Q: The target is a salivary lipocalin from Ornithodoros: MLMQIALLLACLFTWECVGSQNDQIAWNALQRDNGFFLMKRSVFYKDENKCVYLIKRRIISHRQKIEAHYGFWNRDHYSEEPCVMQAPLGGNGTVVYVSSLILGGEVLTFDVKYFHQQSGCLVLVGIDKKVSGQCMMWTPVESANDTLADCEENYKTLNCTTEEEPYKDGMKEKGCCPLPVVYDS

The starting minibinder is: MSRDDELEDLLDFLDDLRRRPRPFTDEDFFEAFDRLEPENEDDFVAVHREIVDLYRELQRRFGR

The predicted pose of the binder on its target:
């Protein structure tokens, strides 16, 4: 009798957790893993940078804001710079704003079109003038060698082309160094 | 705190950076976004532009 009641209560809690999936897809994707590799993008940049990555330095959850470094390997050393990413509480739950010192007078704005909860991979589409229509697929460092079938399918369904694969190209040449996946601010 | 108070706090912080005899750091960049919390794209762009303008001024000053 008591065991059946406990099982029924557990099912109710499980159902409520599943049913509260997310009005805040951007923040849910951003708040998870600490280090990411850029797996695909639909625009070819002639910079030849590889192993393009993001490493979080600090997560400010009550503001849905992330302080991070964006970087890449240029042959045998990292080049990186600070960036701020935010899904503001008063904003659209799919949108991320990105600020970095190299952007000039404009920020980058992305829609998070897909987030795969198990792997942590995500698909973004640019909605600002400089990045309008640009697709990117990012994945956590821990998932970078996985097939990522769900993100791959959604990337293709959004009609995103694969013009560069910065992680795979870096692994073919000299390998991408392991990123620090844990930071304490 | 009102938005006007946050904007004043941001501008005071940037003025203090302008007076310091050292280059702009990653921590200074992050701190600017702590002073005014964006609620929309316009707020985010405003903070970004103020930081970039200051960064460019300090780069000229320190020869970078």

Where do they meet?

A: The binder's second and third helices lie against target strands and loops. The site includes nonpolar Pro82, Val84, Leu101 and Val107, and basic Arg57, Arg58, Arg63 and Lys65. Throughout, residues numbered 57 or higher are the target's, and lower numbers are the binder's. All structures and binding effects here are computed, not measured.

Q: What does the first step, Phe33→Gln/Arg49→Gln/Tyr55→Leu, do?

A: It is predicted to weaken binding greatly. Gln33 loses the ring's contact with target Ser99, and Leu55 hardly reaches Leu101, where tyrosine rested. Gln49 adds hydrogen bonds to the target backbone, apparently too little compensation.

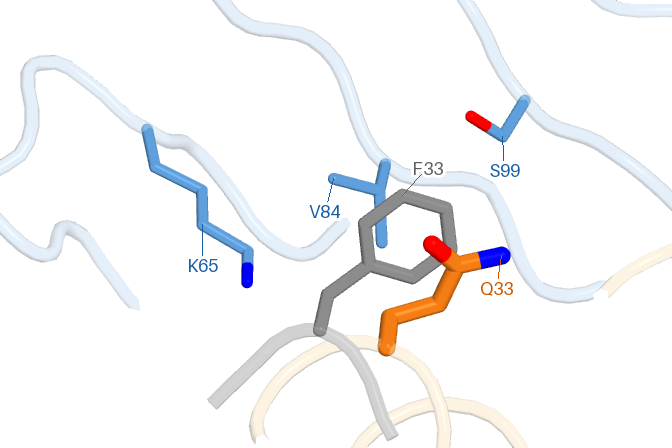
Phe33→Gln near Lys65, Val84 and Ser99, with the old side chain gray, the new one orange and target residues blue. In every panel, a dashed line is a polar contact in that particular model; the description keeps to bonds found in a majority of the models.

Q: And Phe29→Gln/Arg49→Ser?

A: The pair is computed to be strongly unfavorable. Phe29, on the second helix, lies against target Pro82, Cys83, Val84, Ser99 and Leu101. Polar glutamine may suit that largely nonpolar patch poorly, but the variant has no reliable placement to inspect.

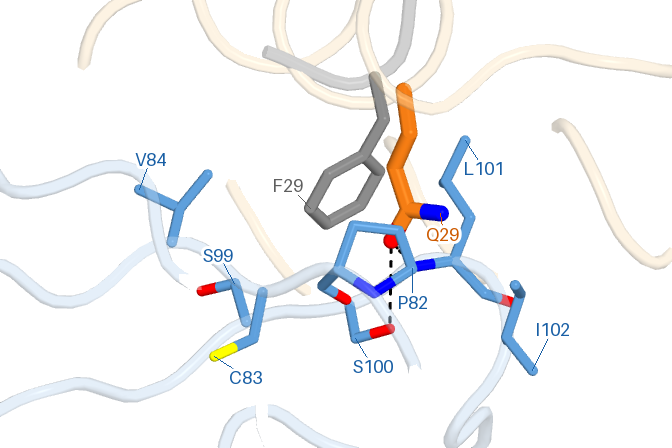
Phe29→Gln beside target Pro82, Val84 and Leu101.

Q: What about Asp34→Tyr/His48→Phe?

A: Binding is predicted to weaken sharply. Tyr34 gives up salt bridges to target Arg58 and Lys65. On the third helix, Phe48 still touches the target, but cannot make histidine's hydrogen bonds to Ser99 and the backbone of Gly104 and Glu106. Either loss could matter.

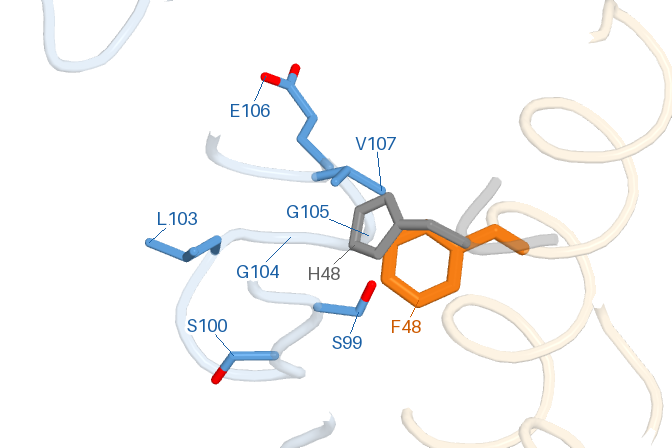
His48→Phe beside target Ser99, Gly104 and Glu106.

Q: How does Phe29→Tyr/Phe30→Ala fare?

A: It is computed to be very unfavorable, with no dependable bound structure. Alanine removes a ring that covered target Glu67, Pro82 and Val84, while tyrosine brings a hydroxyl that may be costly to bury.

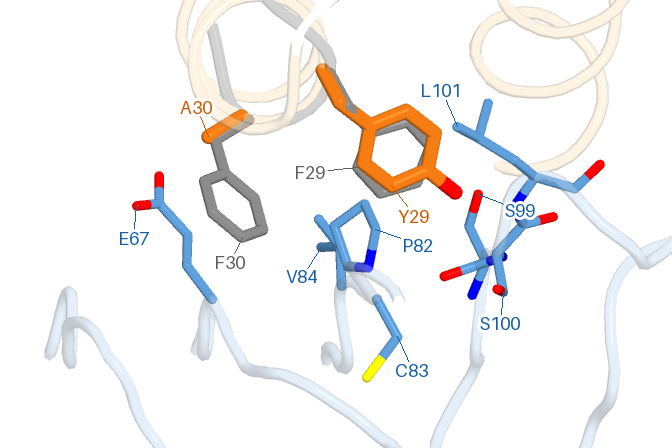
Phe29→Tyr/Phe30→Ala laid onto the earlier pose, near target Glu67, Pro82 and Val84.

Q: And Phe29→Val/Phe44→Leu?

A: This is predicted to weaken binding greatly. Val29 keeps only target Pro82 among its old partners, Leu44 loses Val84, Val98, Ser99 and Val107, and the binder shifts. Shrinking both side chains probably leaves the nonpolar surface poorly covered.

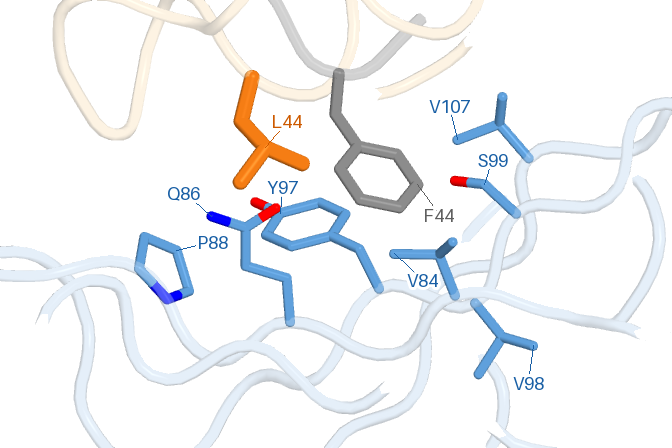
Phe44→Leu among target Val84, Gln86, Tyr97 and Val107.

Q: What comes of Phe29→Ser/Arg56→Met?

A: It is computed to be strongly unfavorable, and the binder's position is uncertain. Arg56 only grazed target Gly104, so trading the well-packed Phe29 for a small polar residue seems the likelier cause.

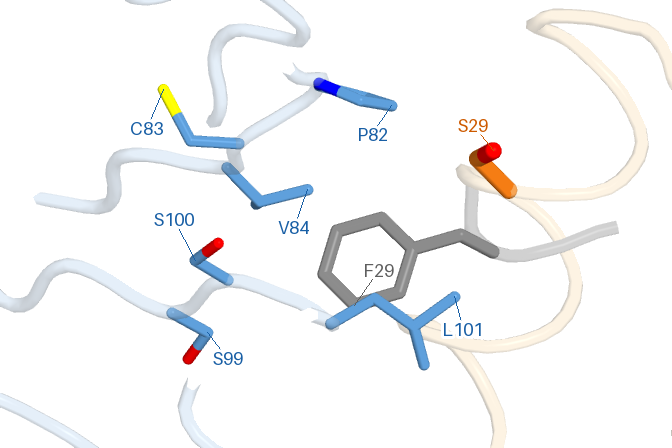
Phe29→Ser near target Pro82, Val84 and Leu101.

Q: And Phe33→Asn/Pro38→Leu/Phe44→Met?

A: Together they are predicted to weaken binding. Leu38 gains target Pro88 and Tyr97, but Asn33 loses Ser99, and Met44 retains only Val107. The added loop packing apparently cannot replace the two rings.

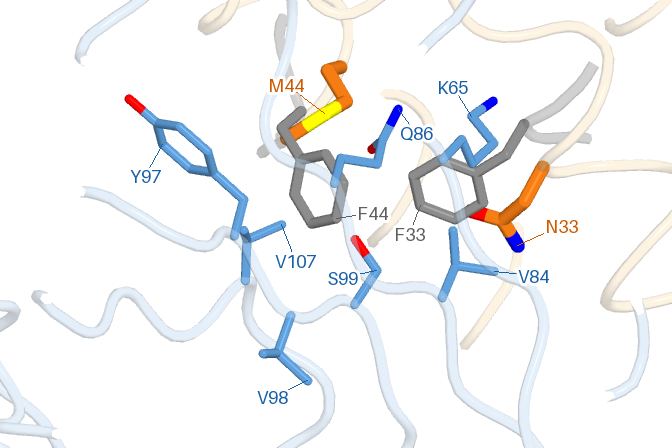
Phe33→Asn/Phe44→Met with target Val84, Ser99 and Val107.

Q: What about Phe29→Val/Glu41→Tyr?

A: Predicted binding is about unchanged, so the start remains the best design so far. Val29 touches only target Pro82, and Tyr41 lies against Tyr97 as glutamate did. Phe29 is thus replaceable in this combination, though Tyr41 could be masking a cost.

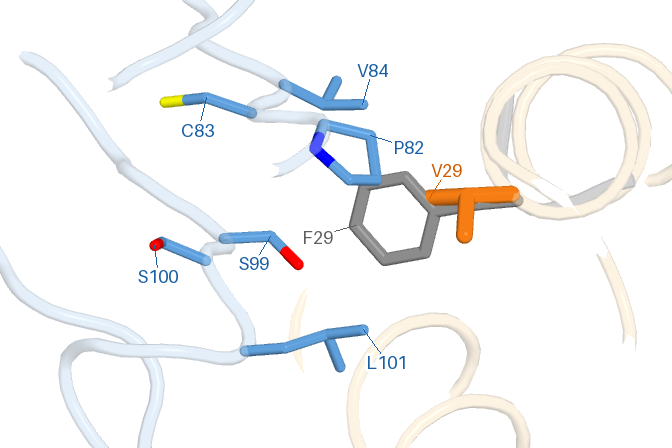
Phe29→Val near target Pro82, Val84 and Leu101.

Q: How about Asp26→Ala/Pro38→Thr?

A: This step is predicted to strengthen binding, and both substitutions carry forward. Where proline simply rested against target Gln86, Thr38 hydrogen-bonds to it through side chain and backbone. Ala26 keeps Pro82 but loses a hydrogen bond to His69, which binder Phe30 now touches. The Gln86 bonds may explain the gain, although neither substitution is tested alone.

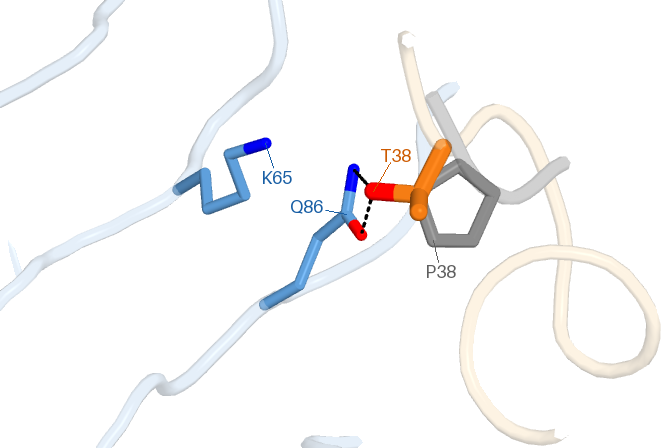
Pro38→Thr beside target Lys65 and Gln86.

Q: From there, what does Glu37→Pro/Thr38→Pro/Glu41→Leu/Val52→Ile do?

A: It is computed to be roughly neutral and is not kept. The prolines remove a salt bridge to target Arg63 and the side-chain bond to Gln86, while Leu41 stays on Tyr97. Ile52 reaches Leu101 and binder Asp34 pairs with Lys65, perhaps balancing the losses.

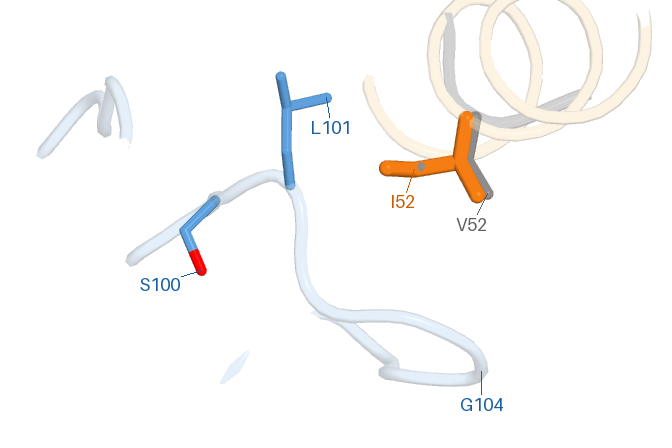
Val52→Ile near target Ser100, Leu101 and Gly104.

Q: And Glu27→Lys/Phe33→Leu/Asp34→Pro/Leu36→Phe?

A: Binding is predicted to weaken greatly. No trustworthy complex emerges, but proline removes the charge that paired with target Arg58 and may distort the second helix. Leu33 also offers less surface to Val84 and Ser99.

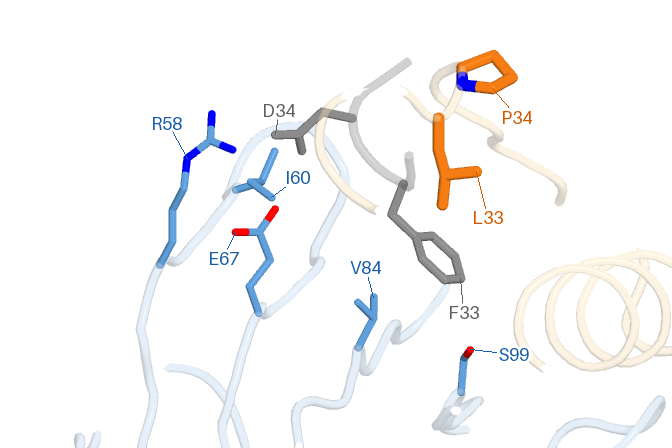
Phe33→Leu/Asp34→Pro laid onto the earlier pose, near target Arg58, Val84 and Ser99.

Q: What about Glu27→Asn/Asp34→Glu/Glu41→Gly?

A: Computed binding hardly changes, and the best design so far stands. Glu34 preserves the salt bridge to target Arg58, still close to the like-charged Glu67. Asn27 gains a hydrogen bond to Arg57, while Gly41 lets go of Tyr97.

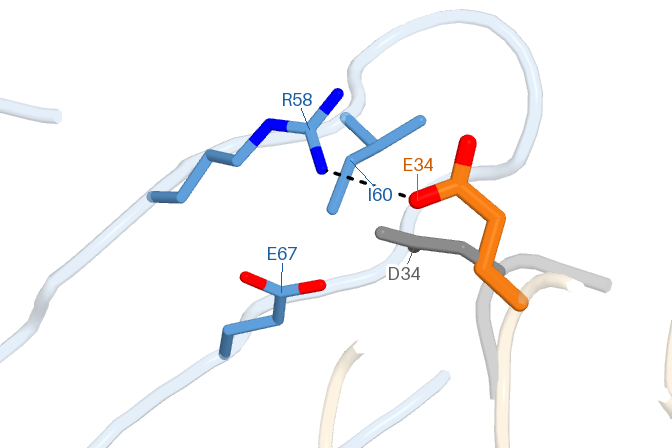
Asp34→Glu with target Arg58, Ile60 and Glu67.

Q: And Phe24→Met/Phe33→Trp/Glu37→Asp?

A: The set is computed to be favorable and becomes the best design so far. Trp33 keeps target Val84 and Ser99 but loses a backbone hydrogen bond to Lys65. Asp37 retains the Arg63 salt bridge, and Met24 slips off Leu101. The larger ring may cover its patch better, but the contacts do not clearly explain the gain.

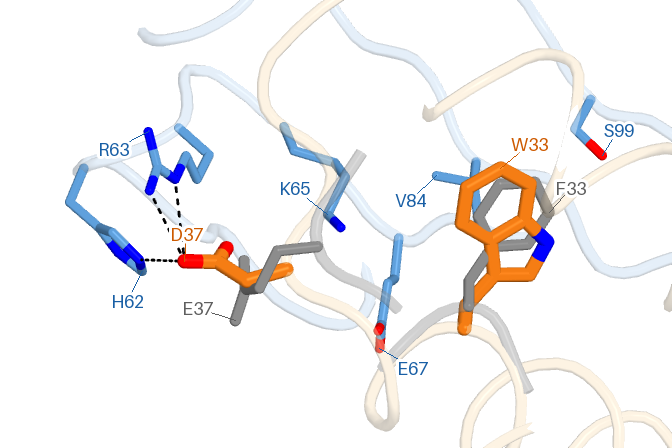
Phe33→Trp/Glu37→Asp near target Arg63, Val84 and Ser99.

Q: How does Glu27→Lys/Glu39→Arg fare?

A: It is predicted to leave binding about the same, and is set aside. Salt bridges to target Arg57 and Arg63 disappear, and Arg39 sits near the positive Arg63. Those bridges seem to contribute little, perhaps because water competes for the charges.

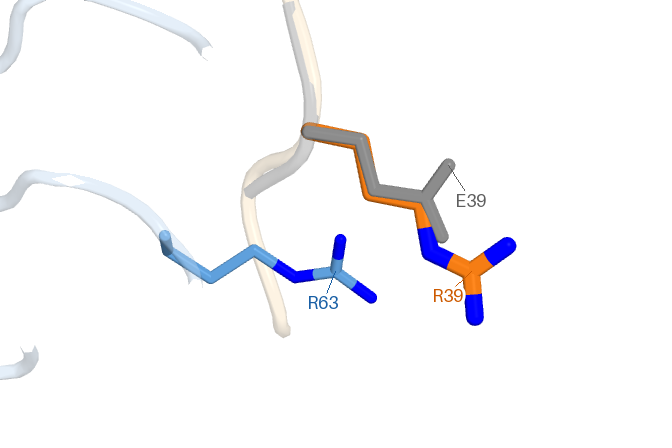
Glu39→Arg beside target Arg63.

Q: What about Glu31→Arg/Val52→Ile/Leu54→Ala/Tyr55→His?

A: These are predicted to strengthen binding, and all carry forward. Ile52 settles against target Leu101 and Gly104, which valine only brushed, and His55 keeps Leu101. Positions 31 and 54 make no lasting target contact before or after. Better packing is plausible, but Ile52 also appeared in a neutral step, so it cannot take sole credit.

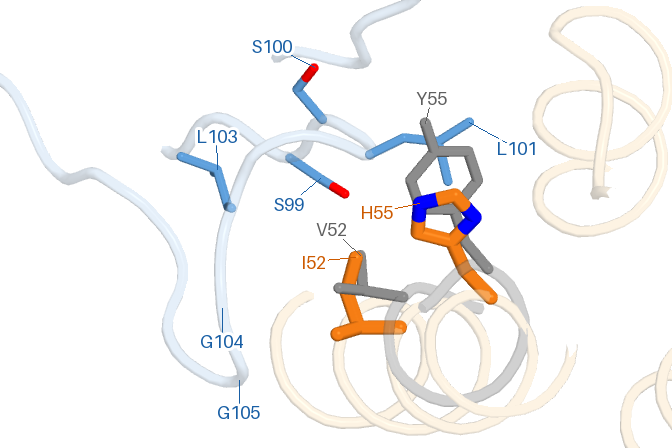
Val52→Ile/Tyr55→His near target Leu101 and Gly104.

Q: And Phe29→Val/Asp34→Ala/His48→Arg/His55→Arg?

A: That combination is computed to be highly unfavorable, leaving the binding geometry unresolved. Ala34 cannot pair with target Arg58, Val29 offers less surface, and a long arginine may not fit where His48 bonds to Ser99 and the adjoining loop.

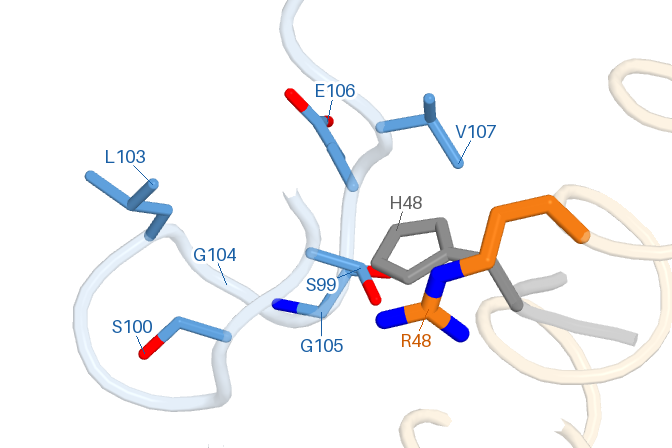
His48→Arg beside target Ser99, Gly104 and Glu106.

Q: What does Phe29→Met/Leu36→Gln/Asp37→Ser/His48→Leu do?

A: It is predicted to weaken binding severely. Without a credible bound model the cause is uncertain, but Leu48 cannot make histidine's hydrogen bonds, Ser37 lacks the charge for target Arg63, and position 29 loses its ring.

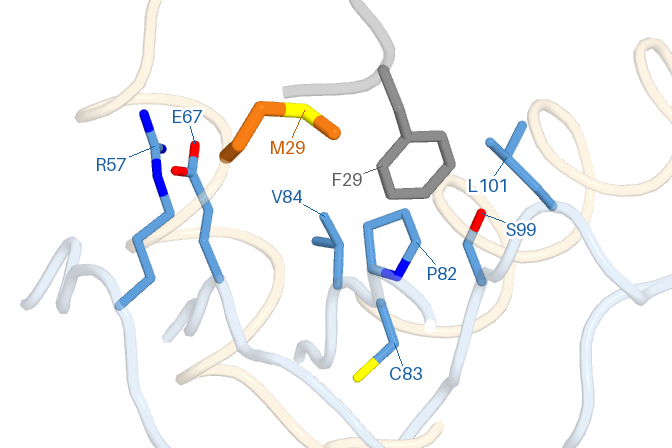
Phe29→Met laid onto the earlier pose, near target Pro82, Val84 and Leu101.

Q: Which design is best overall?

A: The one carrying Phe24→Met/Asp26→Ala/Glu31→Arg/Phe33→Trp/Glu37→Asp/Pro38→Thr/Val52→Ile/Leu54→Ala/Tyr55→His. Its interface is modelled with confidence, and it is predicted to bind far more strongly than the start.

Its sequence is: MSRDDELEDLLDFLDDLRRRPRPMTAEDFFRAWDRLDTENEDDFVAVHREIIDAHRELQRRFGR

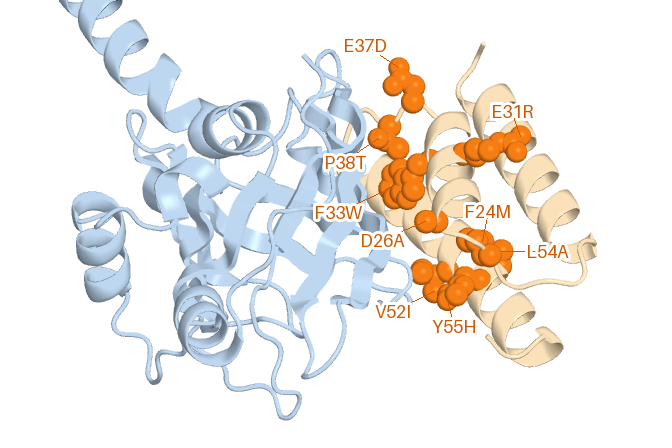
The final complex, with the target pale blue, the binder pale orange and side chains that differ from the start as orange spheres.

Q: So what does this target want from a binder?

A: The predictions favor aromatic side chains at binder positions 29, 30, 33 and 44, gathered around target Val84, with tryptophan accepted at 33. They favor histidine at 48, bonding to Ser99 and the loop backbone, and a nonpolar residue such as isoleucine at 52, against Leu101. The best design also has a hydrogen-bonding threonine at 38 for Gln86, and acids at 34 and 37 facing Arg58 and Arg63. Positions 27, 39 and 41 appear tolerant.

The predictions argue against shrinking the rings at 30, 33 or 44, placing polar residues at 29, replacing His48 or removing the acid at 34. Since the substitutions all came in groups, each preference remains an inference.